A tryptophan, lying on a strand beside a largely helical surface, was the only aromatic residue of the binding site on this target, a RelE/StbE-family addiction module toxin from Pseudomonadota. The helices offered leucines and alanines, bordered by acidic side chains.

Target sequence: MTPVWTPRALEDIAEVISYLAAENLQAADDLLARSLDLVEGTLVSQPNVGRPGRVEGTREAVVSPSYILVYRVTAHQIEILAFRHTSRLWPDQF

Starting minibinder, 73 residues: QEETIFIFAFRINGYSITLEYRAKKSPNLPEAEELFKEVQEAFKKLQEGGDPDDIVEFLYALREFLEFLRKFQ

In silico complex, binder last:
Amino acid sequence: MTPVWTPRALEDIAEVISYLAAENLQAADDLLARSLDLVEGTLVSQPNVGRPGRVEGTREAVVSPSYILVYRVTAHQIEILAFRHTSRLWPDQF
Amino acid sequence: QEETIFIFAFRINGYSITLEYRAKKSPNLPEAEELFKEVQEAFKKLQEGGDPDDIVEFLYALREFLEFLRKFQ
């Protein structure tokens, strides 16, 4: 299984990391580390570990109490669709 | 108190990323600047190729930069 980051997911995580780094380097570092461990480790070995997502065809994995990773599993890839705060409104589709 | 500001302002095909971080001046600032250059180079490679591995390389380079800065703040 190969994880593939979409431009939206990259923008999402970069914005959150930039926001956190301005206030708390430890929080920014921790979040990035958790995100990489999840995507490049856990999801590669256990693609279905996340819950069925709110958007049909997606799954959601918890990165931290405040952040969820939205992804989709295909035959050969794990598509990383978005990185969102747990309280954010969700689109109808990705 | 002296500060150096690192700005990760990148525009590439299909998306735009702006990161800003403020670091205190220290004896380790030259090494921080070298790691930041690695982040910039990884992002440039991502901009040119669009390979999924390029995004991962960028994120790991960014992680290394942040981890270094955390240790000397």

The binder's second helix ran from target Trp5 and Leu10, across Leu36 and Leu32, to Leu25, with binder Arg70 forming a salt bridge to target Asp29. Its second strand followed the target helix bearing Glu11, Ala14 and Ser18. All structures and binding changes described here were computed, and none was measured.

The first mutant, E34K, reversed the charge of Glu34 in the binder's first helix, a residue with no lasting contact to the target. There was reason to expect that binding would be neither stronger nor weaker. The lysine also stayed clear of the target, which probably explained why the charge mattered so little. The starting design was kept.

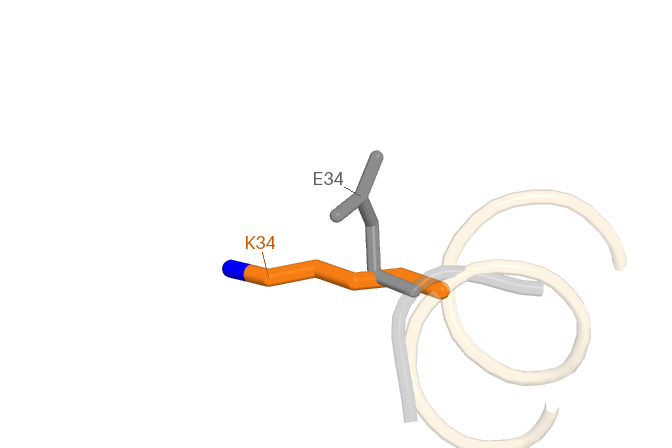
E34K, with the old side chain gray and the new one orange; target residues, blue in the close-ups, are too distant to appear here. Here and below, any dashes link polar atoms that lie close in one sampled model; the description keeps to bonds found in a majority of the models.

Y21A removed the ring of binder Tyr21, which had rested against target Leu25. With this mutation applied, predicted binding was enhanced. The alanine only grazed target Ala21 and Leu25, and binder Pro52 lost its contact with target Val4. The contacts did not explain the gain, although the bulky ring may have hindered the fit nearby. The mutant became the best design so far.

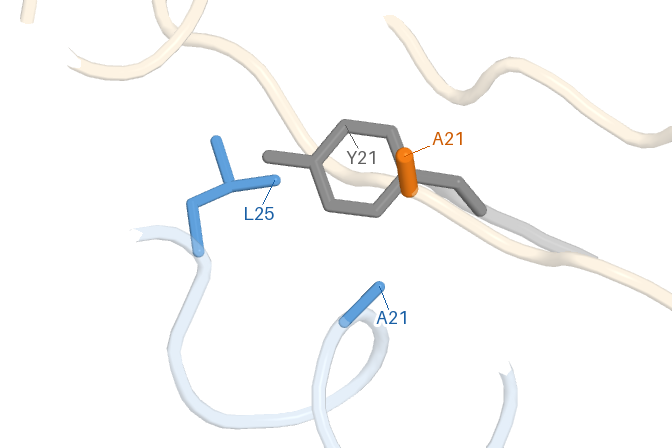
Y21A beside target Ala21 and Leu25.

Y15K replaced Tyr15, on the binder's second strand, which lay against target Glu11. When introduced, it greatly improved modelled binding. The lysine still lay along Glu11 and now formed salt bridges with target Glu11 and Glu15, while binder Asn13 gained a hydrogen bond to Glu11 and binder Ile17 lost touch with it. The glutamates sat one helical turn apart, so a flexible cation able to reach both was the likely source of the gain. Y15K was carried forward.

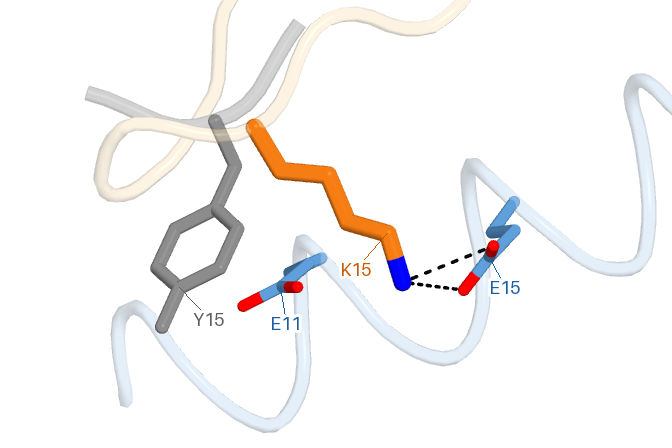
Y15K with target Glu11 and Glu15.

F10G/Y60L/L69D changed binder Phe10, which touched target Ala14; Tyr60, which covered target Leu36 and Glu40; and Leu69, which met target Leu25. The prediction was that binding deteriorated severely, and the mutant was dropped. No reliable bound arrangement emerged. Glycine may have destabilized the first strand, or aspartate may have been ill suited to a leucine neighbor, but the effects could not be separated.

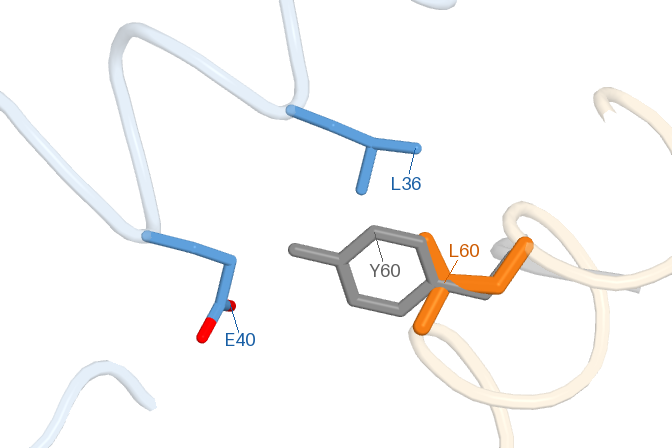
Y60L with target Leu36 and Glu40, the mutant laid onto the earlier design's pose.

E67R altered Glu67, on the binder's second helix, which only brushed target Asp29. The calculation gave reason to expect about the same binding. Although opposite in charge to the aspartate, the arginine made equally faint contact and formed no salt bridge, suggesting a peripheral position. It was not adopted.

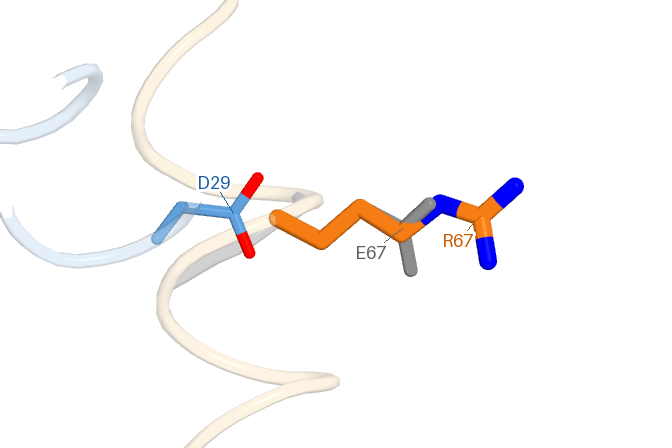
E67R near target Asp29.

E20I/G49T/Y60R involved binder Glu20, in marginal contact with target Ala21 and Ala22; Gly49, in a loop off the interface; and Tyr60, over target Leu36 and Glu40. With these applied, computed binding was maintained. Ile20 and Thr49 added no contact, while Arg60 gave up the tyrosine's packing for a salt bridge to Glu40. Elsewhere, binder Leu59 reached target Ile13 and binder Leu46 left target Leu10, among other shifts. Gains and losses may have cancelled, and the best design so far stood.

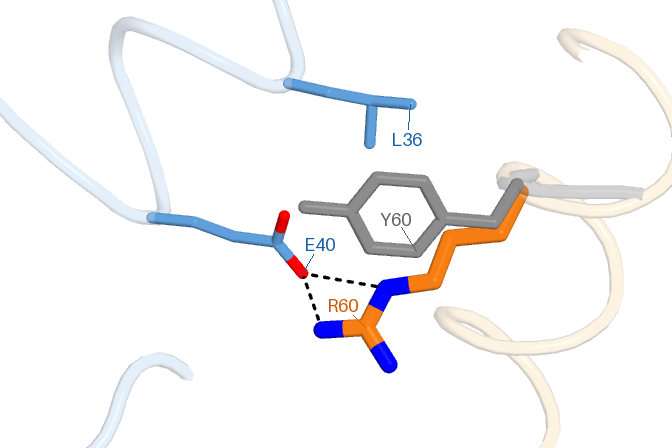
Y60R with target Leu36 and Glu40.

F10L/I55L/L66N replaced binder Phe10, next to target Ala14; Ile55, against target Trp5 and Leu10; and Leu66, against target Ala28 and Asp29. Introduced together, they were predicted to impair binding severely, and were discarded. The binder could not be placed with confidence. A polar amide at position 66, in largely nonpolar surroundings, was one plausible cause, and loss of the Phe10 ring another.

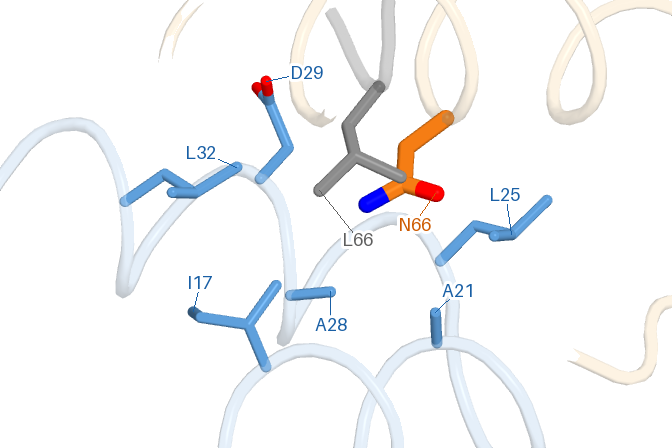
L66N among target Ile17, Ala21, Leu25, Ala28, Asp29 and Leu32.

T18A/L46I/R63F changed binder Thr18, which skimmed target Ser18; Leu46, which touched target Leu10; and Arg63, which stretched over target Leu32, Ala33 and Leu36 and formed a salt bridge with Asp29. Modelled binding deteriorated sharply. Ala18 and Ile46 kept their predecessors' contacts, and Phe63 kept the packing, but the salt bridge vanished. Binder Glu67 gained a backbone hydrogen bond with Asp29, and their negative charges came close. Trading attraction for repulsion probably contributed, though the other mutations could not be cleared. None was retained.

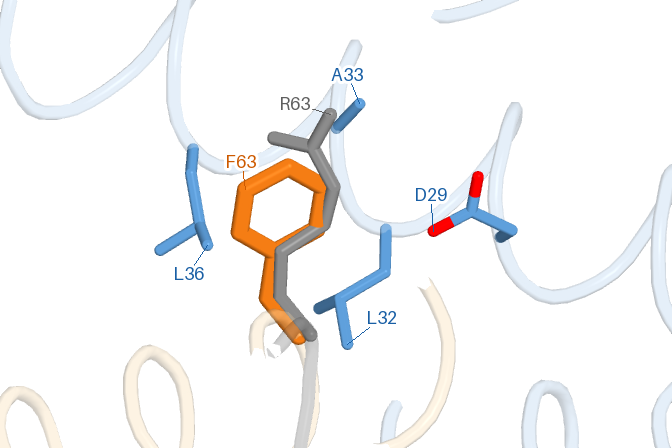
R63F with target Asp29, Leu32, Ala33 and Leu36.

E67H returned to binder Glu67 and its glancing contact with target Asp29. There was reason to expect essentially unchanged binding. The histidine leaned on Asp29 and hydrogen-bonded to it, but a bond at the rim of an interface may do little more than replace one to water. Glu67 stayed.

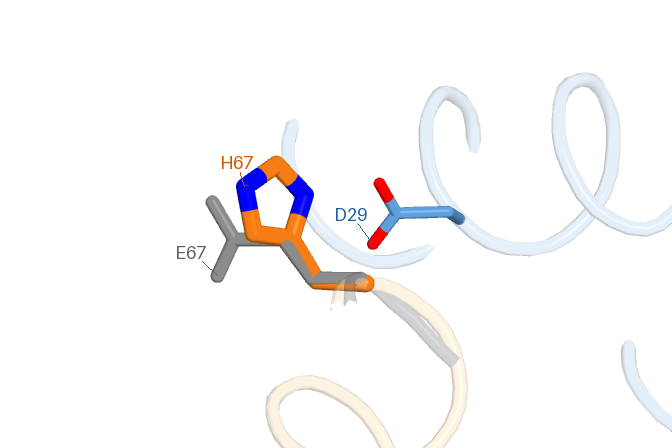
E67H beside target Asp29.

I17T/L62Y/L69K exchanged binder Ile17, which lay on target Ala14 and Glu15; Leu62, on target Leu32; and Leu69, on target Leu25. With these applied, predicted binding was greatly reduced, and the mutant was set aside. There was no trustworthy complex to inspect. Each mutation put a polar or charged group where an aliphatic side chain had met the target, so a disrupted hydrophobic face was a reasonable inference.

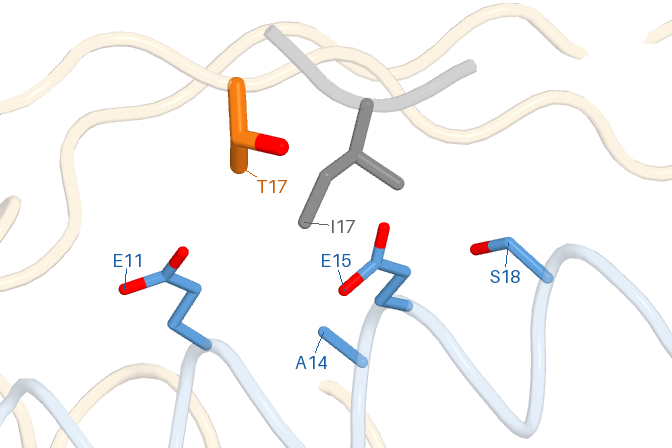
I17T with target Glu11, Ala14, Glu15 and Ser18, the mutant laid onto the earlier design's pose.

L66Y enlarged binder Leu66, which sat against target Ala28 and Asp29. When introduced alone, it impaired computed binding. The tyrosine kept those neighbors and also reached target Ile17, Ala21, Leu25 and Leu32. Farther off, binder Val56 met target Trp5 and binder Phe10 parted from target Ala14. The ring may have been too large for the space between the target's helices, touching more while disturbing the overall fit. Leu66 was kept.

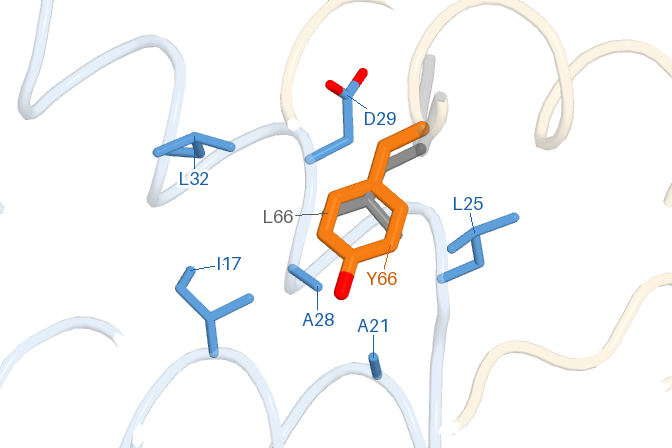
L66Y among target Ile17, Ala21, Leu25, Ala28, Asp29 and Leu32.

N13Q/V56Y/Q73E altered binder Asn13, hydrogen-bonded to target Glu11; Val56, against target Glu40; and Gln73, which touched target Leu25 and hydrogen-bonded to its backbone. The prediction was that binding deteriorated. Both hydrogen bonds disappeared, Gln13 resting on target Pro7 instead and Glu73 having no side-chain donor to offer. Tyr56 spread over target Thr2, Trp5, Val39 and Glu40, and hydrogen-bonded to Trp5 and the Pro3 backbone. Either these additions failed to repay the losses or the ring itself was a burden, it seemed. The mutant was not pursued.

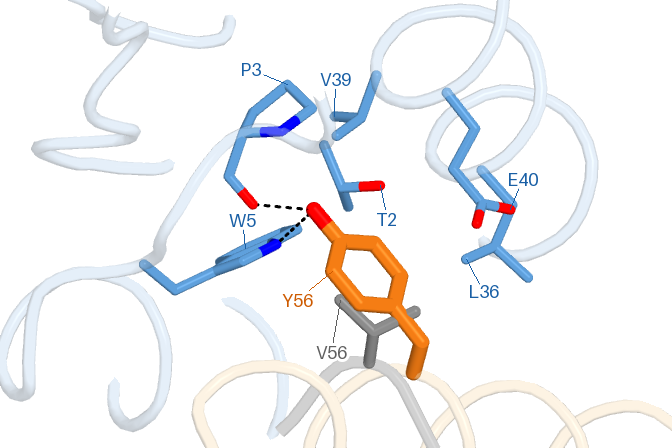
V56Y with target Thr2, Pro3, Trp5, Leu36, Val39 and Glu40.

I55T put a smaller, more polar residue in place of binder Ile55, which abutted target Trp5 and Leu10. There was reason to expect binding of similar strength. Threonine preserved both contacts, perhaps because it shares isoleucine's branched shape, and binder Ile17 regained contact with target Glu11. The best design so far was unchanged.

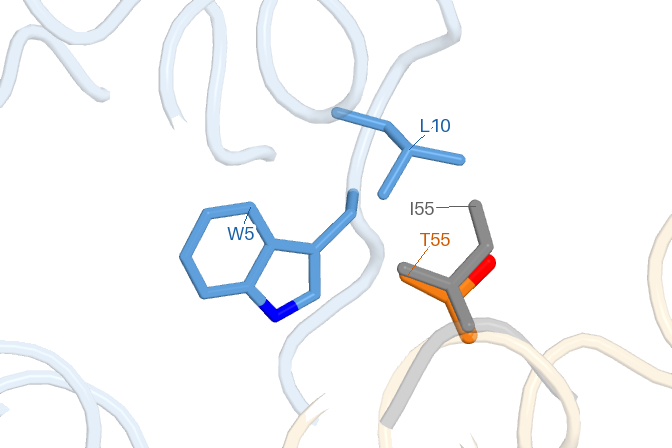
I55T against target Trp5 and Leu10.

V56N/L62Y/Q73Y replaced binder Val56, Leu62 and Gln73, the respective partners of target Glu40, Leu32 and Leu25. With these applied, modelled binding was much reduced. Asn56 hydrogen-bonded to Glu40 and Tyr62 extended to target Ile17, but Tyr73 lacked the bond to the Leu25 backbone. Among other rearrangements, binder Asn13, Leu19 and Leu59 lost their contacts with target Glu11, Ser18 and Leu32, respectively. Both mutants containing L62Y thus fared badly, which suggested crowding, although that mutation was never tested alone. The set was rejected.

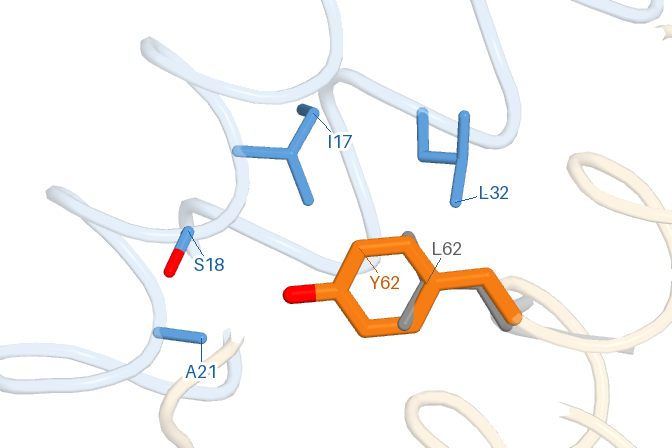
L62Y with target Ile17, Ser18, Ala21 and Leu32.

V56T swapped a methyl group for a hydroxyl on binder Val56, which rested on target Glu40. When introduced, it had no appreciable effect on predicted binding. The threonine made only light contact with target Trp5 and Glu40, and binder Ile17 again touched target Glu11. The valine's packing apparently contributed little, and the mutation was not taken up.

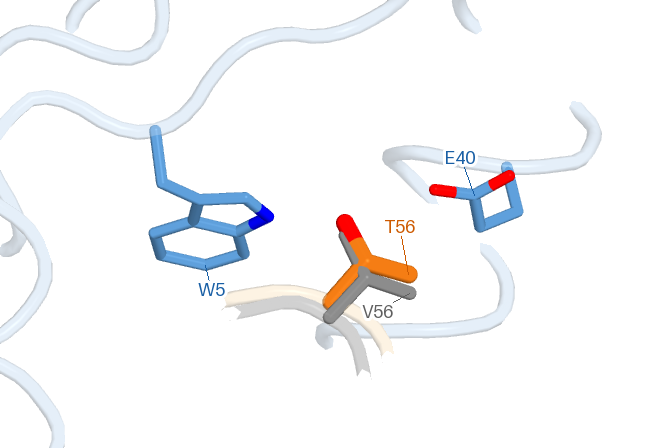
V56T near target Trp5 and Glu40.

N13R/L19F/L69I changed binder Asn13, the loop residue hydrogen-bonded to target Glu11; Leu19, against target Ser18; and Leu69, against target Leu25. The computed result was that binding improved. Arg13 formed a salt bridge with Glu11 and lay along target Pro7 and Arg8, despite the latter's like charge. Phe19 covered target Ala21 as well as Ser18, Ile69 held on to Leu25, and binder Phe10 left target Ala14. The added charge pair and the broader ring were both plausible contributors, though neither was isolated. This became the best design so far.

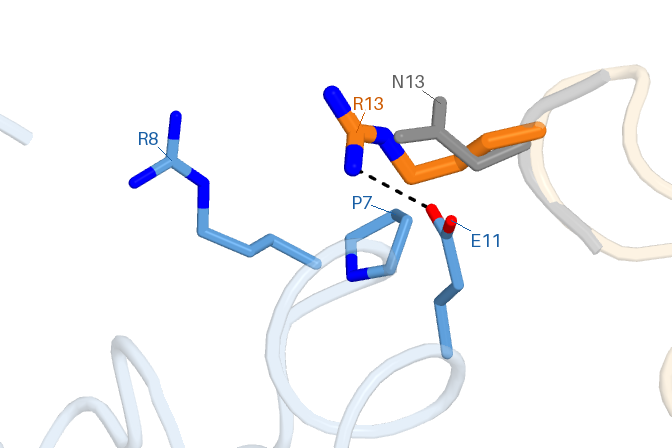
N13R with target Pro7, Arg8 and Glu11.

V56T was then applied to this new background, in which binder Val56 still touched target Glu40. There was reason to expect neither tighter nor looser binding. Threonine once more only brushed target Trp5 and Glu40, supporting the inference that close packing here was dispensable. Val56 remained.

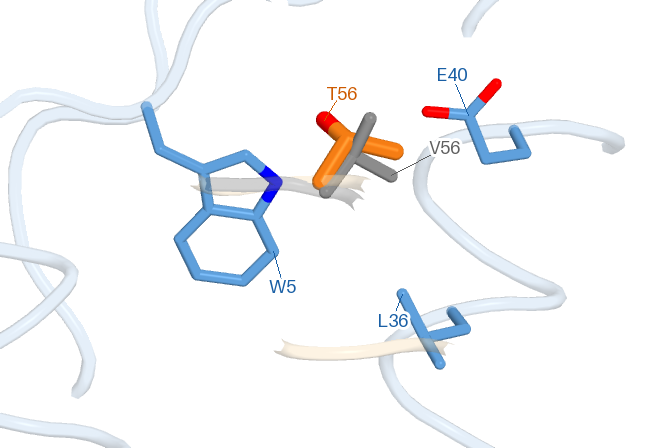
V56T with target Trp5, Leu36 and Glu40.

Y60R, now on its own, replaced the binder tyrosine lying over target Leu36 and Glu40. With it applied, binding was predicted to be maintained. The arginine formed a salt bridge with Glu40, but the ring's packing was gone, as was the contact of binder Val56 with that glutamate. The exchange appeared roughly even, and Tyr60 was kept.

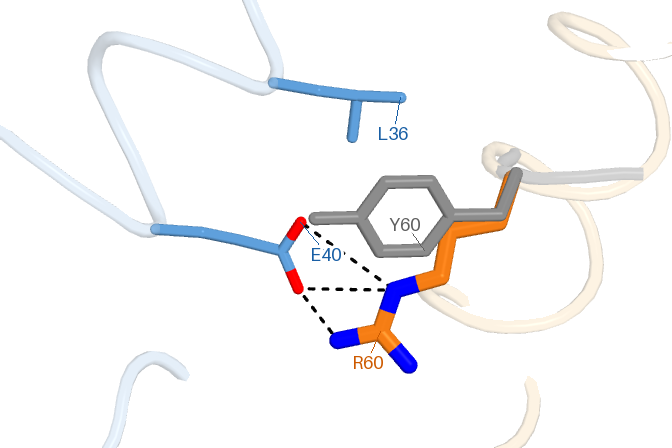
Y60R beside target Leu36 and Glu40.

R63N shortened binder Arg63, which in this background lay across target Leu32, Ala33 and Leu36 without its earlier salt bridge. When introduced, it severely impaired modelled binding, and it was rejected. No dependable pose was found. Asparagine was probably too short and polar to cover that surface. Since the mutant containing Phe63 had kept the packing and still fared poorly, positive charge near target Asp29 may have mattered as well.

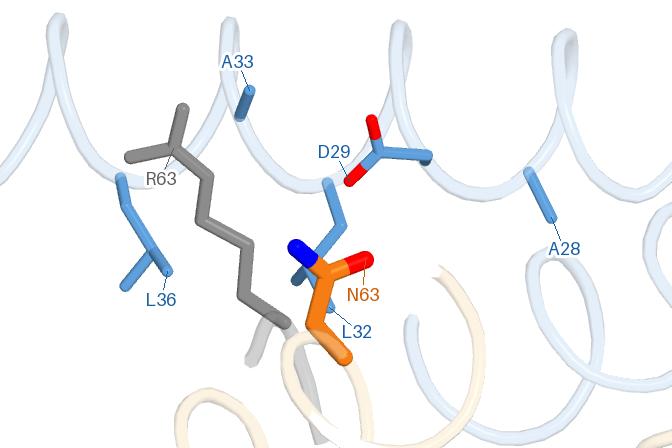
R63N with target Ala28, Asp29, Leu32, Ala33 and Leu36, the mutant laid onto the earlier design's pose.

The best design overall carried N13R/Y15K/L19F/Y21A/L69I. It was predicted to bind far better than the starting design, with a confidently modelled interface.

Final sequence: QEETIFIFAFRIRGKSITFEARAKKSPNLPEAEELFKEVQEAFKKLQEGGDPDDIVEFLYALREFLEFIRKFQ

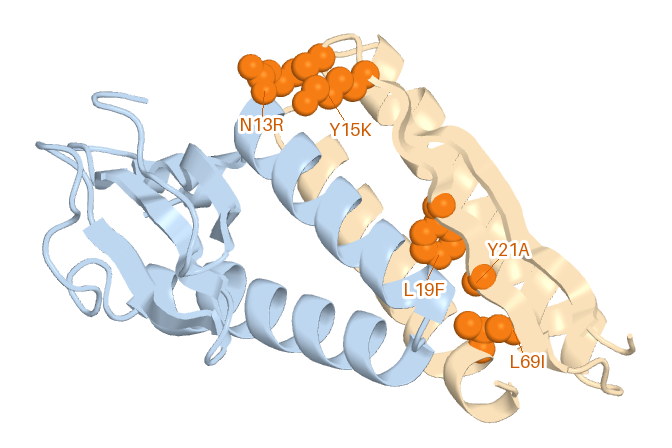
The final complex, with the target pale blue, the binder pale orange and the side chains that differ from the start as orange spheres.

The predictions favored a binder that covered the target's nonpolar surface and met its acidic border with long, positively charged side chains. The clearest gain came from binder Lys15 at target Glu11, where Arg13 later joined it. On the second helix, Arg63 appeared to need its length, and perhaps its charge, over target Leu32, Ala33 and Leu36, while Arg70, never varied, paired with target Asp29. Nonpolar contact came from binder Leu46, Ile55, Phe58 and Leu59 around target Trp5 and Leu10, from binder Leu62, Leu66 and Ile69 between target Leu32 and Leu25, and from Ile17 and Phe19 on the binder's second strand. Binder Gln73 added a hydrogen bond to the target backbone.

The predictions also preferred alanine to tyrosine at binder position 21 and leucine to tyrosine at 66. They tolerated threonine at 55 or 56, and gave no reward for arginine at 60 or 67. They argued against shortening Arg63 and, less certainly because the mutations came in groups, against replacing Phe10 or Gln73, placing tyrosine at 56 or 62, or putting polar residues at 17, 66 or 69. Side chains matched in size and charge to their surroundings were favored over those that merely touched more of the target.